Redesigning a minibinder for cell division protein ZapA

The starting design is a 94-residue helical minibinder that rests its first and fourth helices against the bacterial cell division protein ZapA. Every structure and binding effect described here is computed, not measured.

Target sequence: MEIRYSNTETRMYYHKVVGKVFKILPISEDFPETVNHYIYDLIGELHGSLGMLSKKSDKVCLMSVINYLNHLIETDCSAGDLKSTVFECIRLVKILAGEDT

Starting design: MSEEERLELLREAFEKLSVALWRYQQGEDKEEVVKELKELVEELKKRVEEVKDYDSPEVKAFKKIVEEFTEFLKTGKVSESLVKQLIKLWSLLL

On the binder's first helix, W22 nestles among target Y5, Y13, G48, S49 and M52 and hydrogen-bonds to Y13. On its fourth helix, V83, L86, I87 and W90 cover a stretch of the target that includes I43, H47, L50, M63 and I66. Each mutant below makes one change to the parent sequence, meaning the best design so far.

1. V19H, on the first helix, improves the modelled interface. Valine lies against target G51, whereas histidine reaches target I3 and hydrogen-bonds to target Y5. That polar link to the target's N-terminal segment may outweigh a loss elsewhere, as binder I87 lets go of target H47. The change enters the parent sequence.

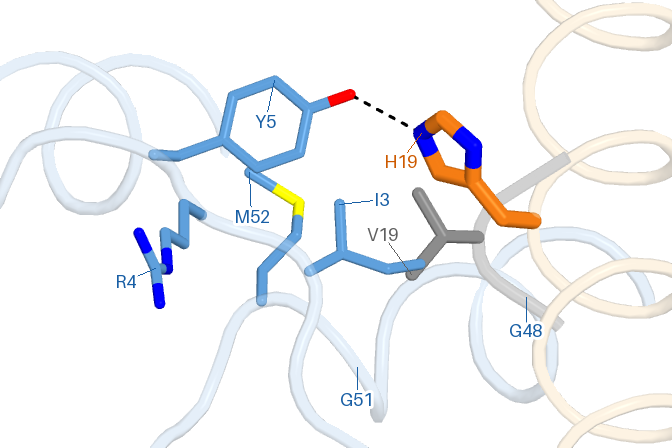
V19H near target I3, Y5 and G51, with the old side chain in gray, the new one in orange and target residues in blue. The close-ups each come from a single predicted structure, whose polar contacts are dashed; the text goes by what most predictions agree on, which may be fewer bonds.

2. E80L, on the fourth helix, gives a poorer predicted binder. Glutamate both touches target Y40 and hydrogen-bonds to it, while leucine can only touch it. Binder V83 and I87 gain some packing, apparently too little to make up for the lost bond.

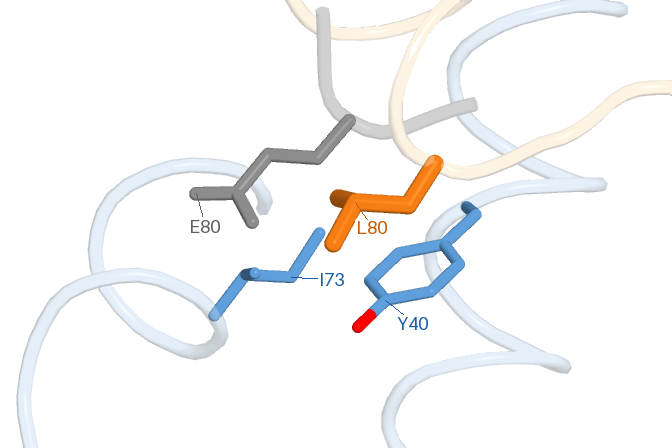
E80L beside target Y40 and I73.

3. E80D ranks lower than the parent sequence. Aspartate keeps the charge but is one carbon shorter, and it makes no lasting contact with target Y40 or anything else on ZapA. The binder shifts, and its V83 leaves target I43. The shorter reach is a plausible cause.

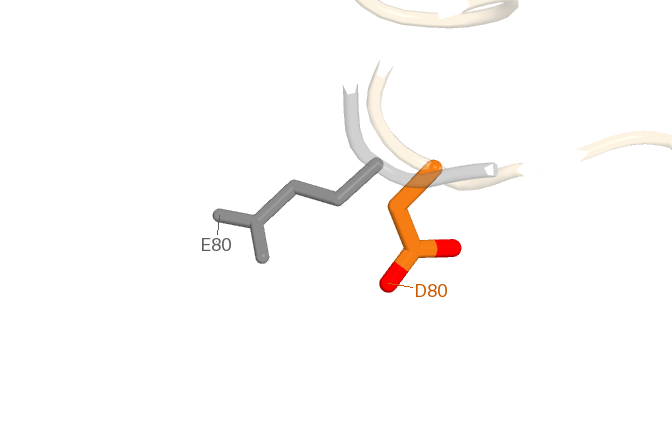
E80D, with the old binder laid onto the new pose and no target residue close enough to draw.

4. With E15Y, the modelled interface deteriorates sharply. The original glutamate, on the first helix, only grazes target M1 and E2. The tyrosine mutant cannot be placed reliably on the target, so there are no new contacts to explain the drop.

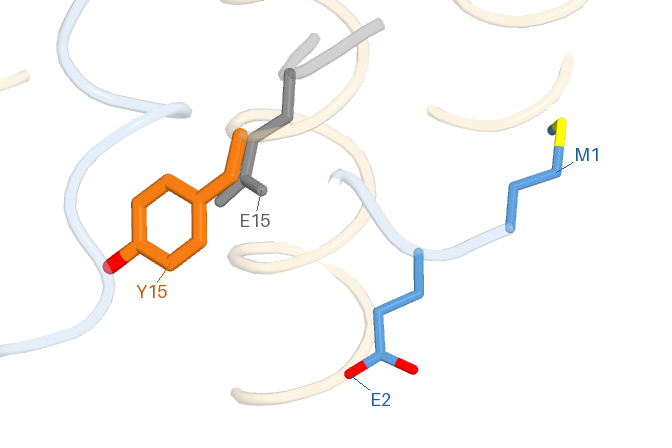
E15Y with target M1 and E2.

5. The predicted effect of E15F is negative. Phenylalanine finds no stable partner where glutamate brushed the target's N-terminus, and binder Q25 loses its packing against target E45. Neither aromatic ring seems to have a pocket to occupy here.

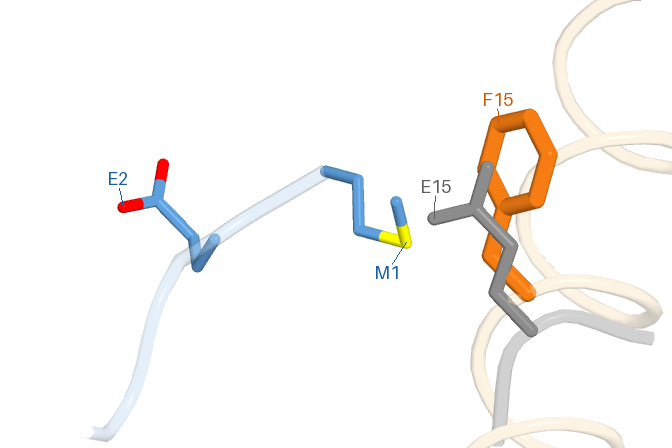
E15F with target M1 and E2.

6. L86Y is a far poorer predicted binder. Leucine on the fourth helix sits against target H47, and with tyrosine no dependable binding arrangement emerges. The larger, more rigid side chain may not fit between the helices.

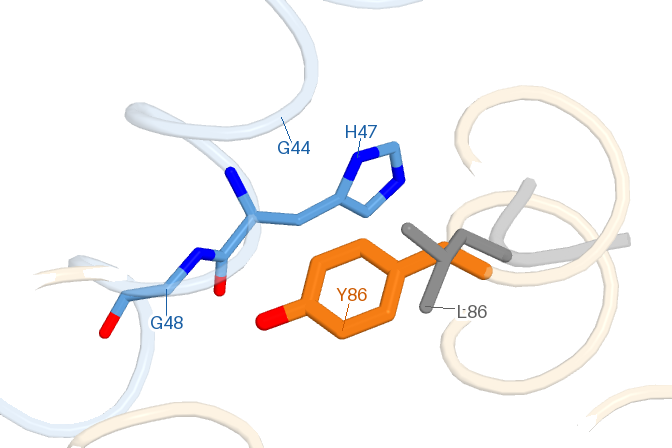
L86Y laid onto the earlier design's pose, near target G44, H47 and G48.

7. With E80K, predicted affinity is much higher. Lysine gives up the hydrogen bond to target Y40 but still lies against that residue. Meanwhile binder L21 meets target G44, and binder V78 gains packing and a backbone hydrogen bond with target D41, though binder L94 leaves target M63. Since neutral leucine did not help, the positive charge may be what counts, perhaps by complementing nearby acidic residues such as target E74. K80 joins H19 in the parent sequence.

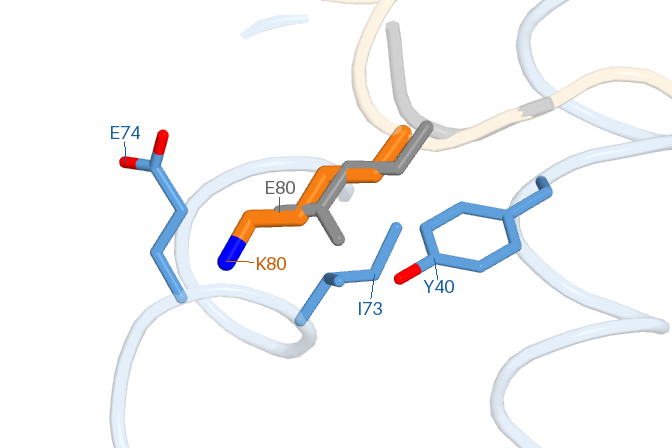
E80K near target Y40, I73 and E74.

8. Q25F ranks higher. Glutamine on the first helix touches target D41 and E45 and hydrogen-bonds to the backbone of D41. Phenylalanine loses that bond, keeps both neighbours and also covers target G44. Glycine has no side chain, so it probably leaves a flat patch that suits a ring. Binder V78 loses its backbone bond to target D41, but F25 is carried forward.

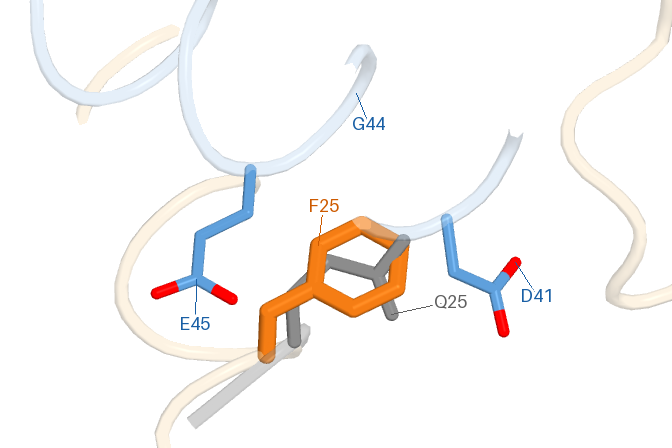
Q25F with target D41, G44 and E45.

9. I87S leaves predicted affinity about the same. Isoleucine contacts target M63, I66 and N70, while the small serine instead hydrogen-bonds to target H47. This looks like an even trade of packing for a polar bond, and the parent sequence keeps isoleucine.

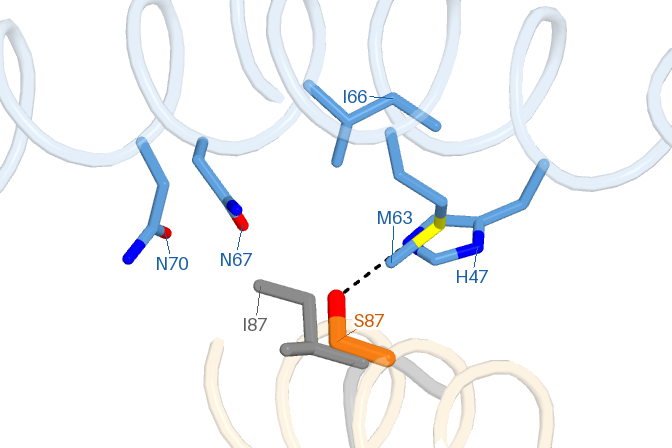
I87S among target H47, M63, I66 and N70.

10. L94I, at the binder's C-terminus, has a neutral predicted effect and is not kept. Leucine touches target K59, and isoleucine adds target K56 and M63. Extra contacts may be worth little at a chain end, which tends to be mobile.

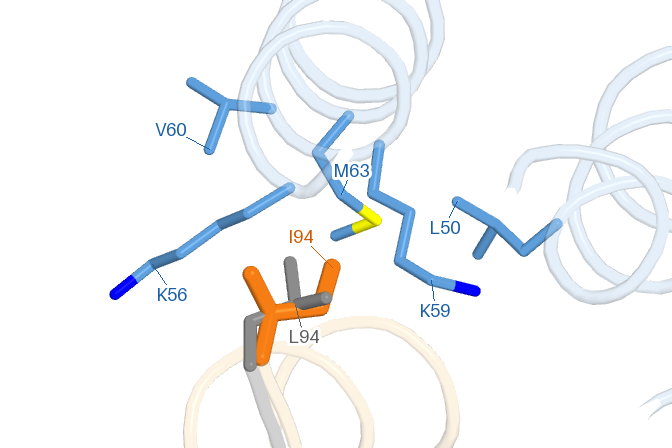
L94I near target K56, K59 and M63.

11. G76R ranks about level with the parent sequence. Neither glycine nor arginine in this binder loop holds a contact with the target, so the added charge presumably has little to act on. Glycine stays.

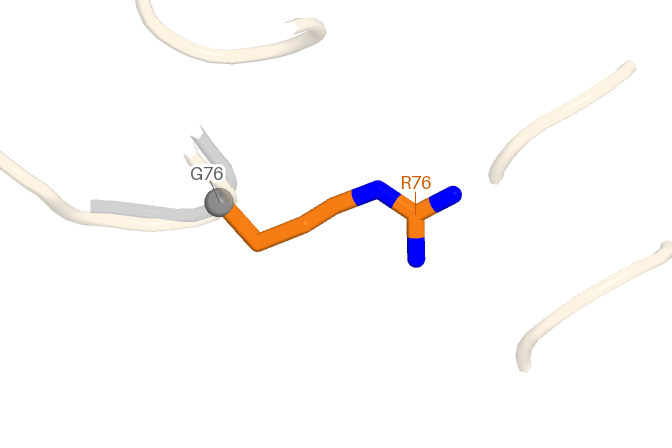
G76R, with no target residue close enough to draw.

12. For V78W, the predicted effect is strongly negative. This loop valine fits against target Y40, D41 and G44. Tryptophan keeps Y40 and G44 and hydrogen-bonds to the backbone of Y40, but loses D41. The contacts alone do not explain so large a drop, though the bulky ring may be hard to accommodate.

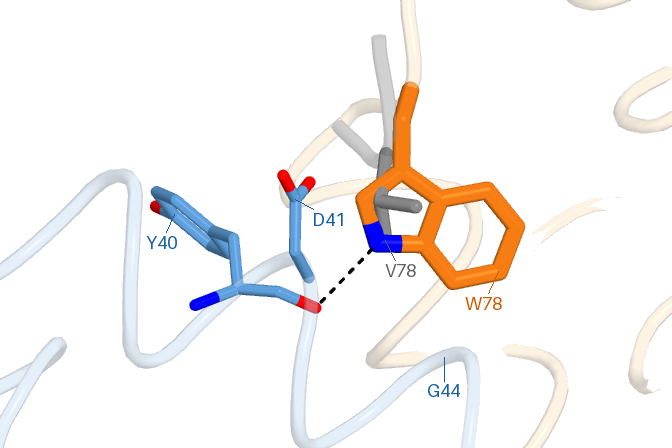
V78W with target Y40, D41 and G44.

13. After S18A, the modelled interface is about as good as before. Serine and alanine on the first helix both just skim target G48, which suggests that the hydroxyl adds little. The change is not adopted.

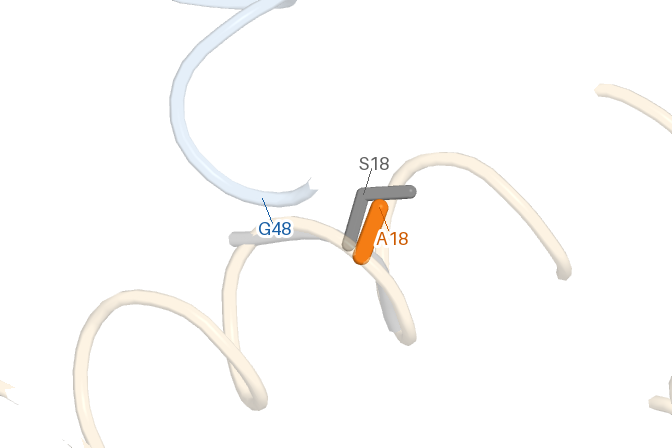
S18A beside target G48.

14. V83L lowers predicted affinity. Leucine touches target Y40 and I43 just as valine does, but binder V78 loses contact with target D41 and G44. The longer side chain on the fourth helix may nudge the neighbouring loop out of place.

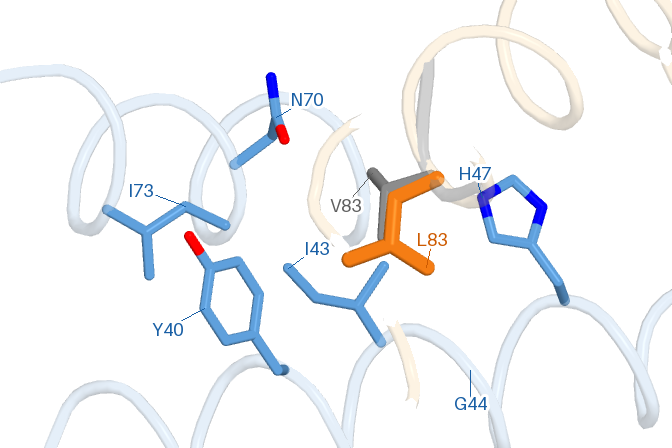
V83L among target Y40, I43, G44 and H47.

15. L21Q is neither a better nor a poorer predicted binder. Leucine on the first helix rests on target G44, whereas glutamine hydrogen-bonds to that residue's backbone. Either interaction seems to serve, and leucine remains.

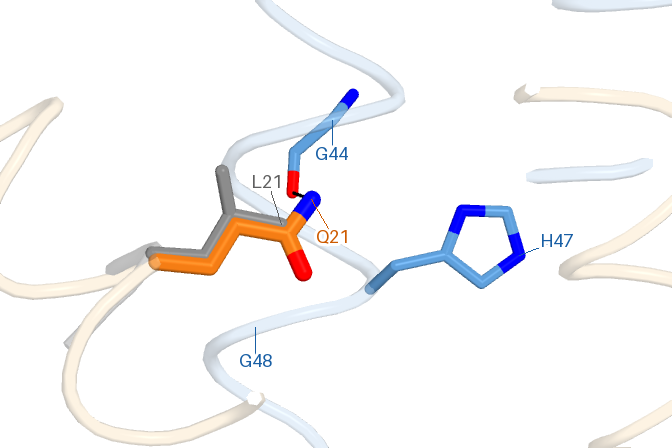
L21Q near target G44, H47 and G48.

16. With F25L, the modelled interface deteriorates. Leucine still covers target G44 and E45 but misses target D41, which both glutamine and phenylalanine reach. Hydrophobicity alone is apparently not enough, and the breadth of the ring probably matters.

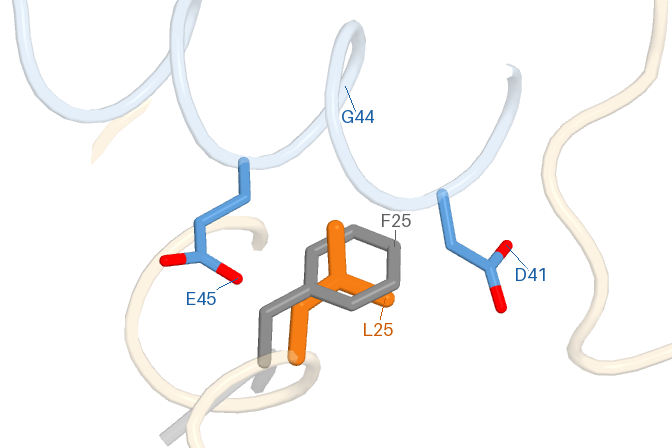
F25L with target D41, G44 and E45.

The best design overall is V19H/Q25F/E80K, a far better predicted binder than the starting design, with a confidently modelled interface.

Final design: MSEEERLELLREAFEKLSHALWRYFQGEDKEEVVKELKELVEELKKRVEEVKDYDSPEVKAFKKIVEEFTEFLKTGKVSKSLVKQLIKLWSLLL

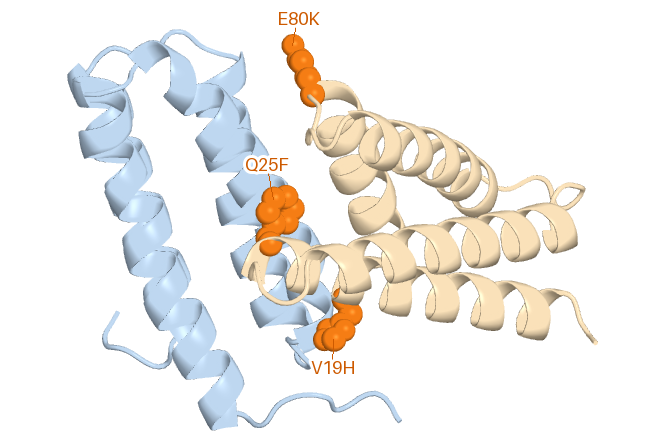
The whole final complex, with the target in pale blue, the binder in pale orange and the side chains changed by V19H/Q25F/E80K as orange spheres.

The predictions favor a binder that covers the target helix running from Y40 to M52 with closely fitted side chains. On the binder's first helix, that means histidine at 19 to hydrogen-bond to target Y5, and an aromatic ring at 25 to span target D41, G44 and E45. Binder W22 and Q26 add hydrogen bonds to target Y13 and E45 respectively, and binder W90 lies against target H47, L50 and M63, though no mutant tests these three.

Around target Y40 and H47, the predictions favor lysine at binder position 80 over an acid or leucine, compact valines at 78 and 83, and leucine at 86. Binder positions 18, 21, 76, 87 and 94 tolerate the one alternative tried at each, without gain. The changes to avoid are extra bulk at 78, 83 or 86, an aromatic ring at the peripheral position 15, and trading the ring at 25 for a smaller side chain.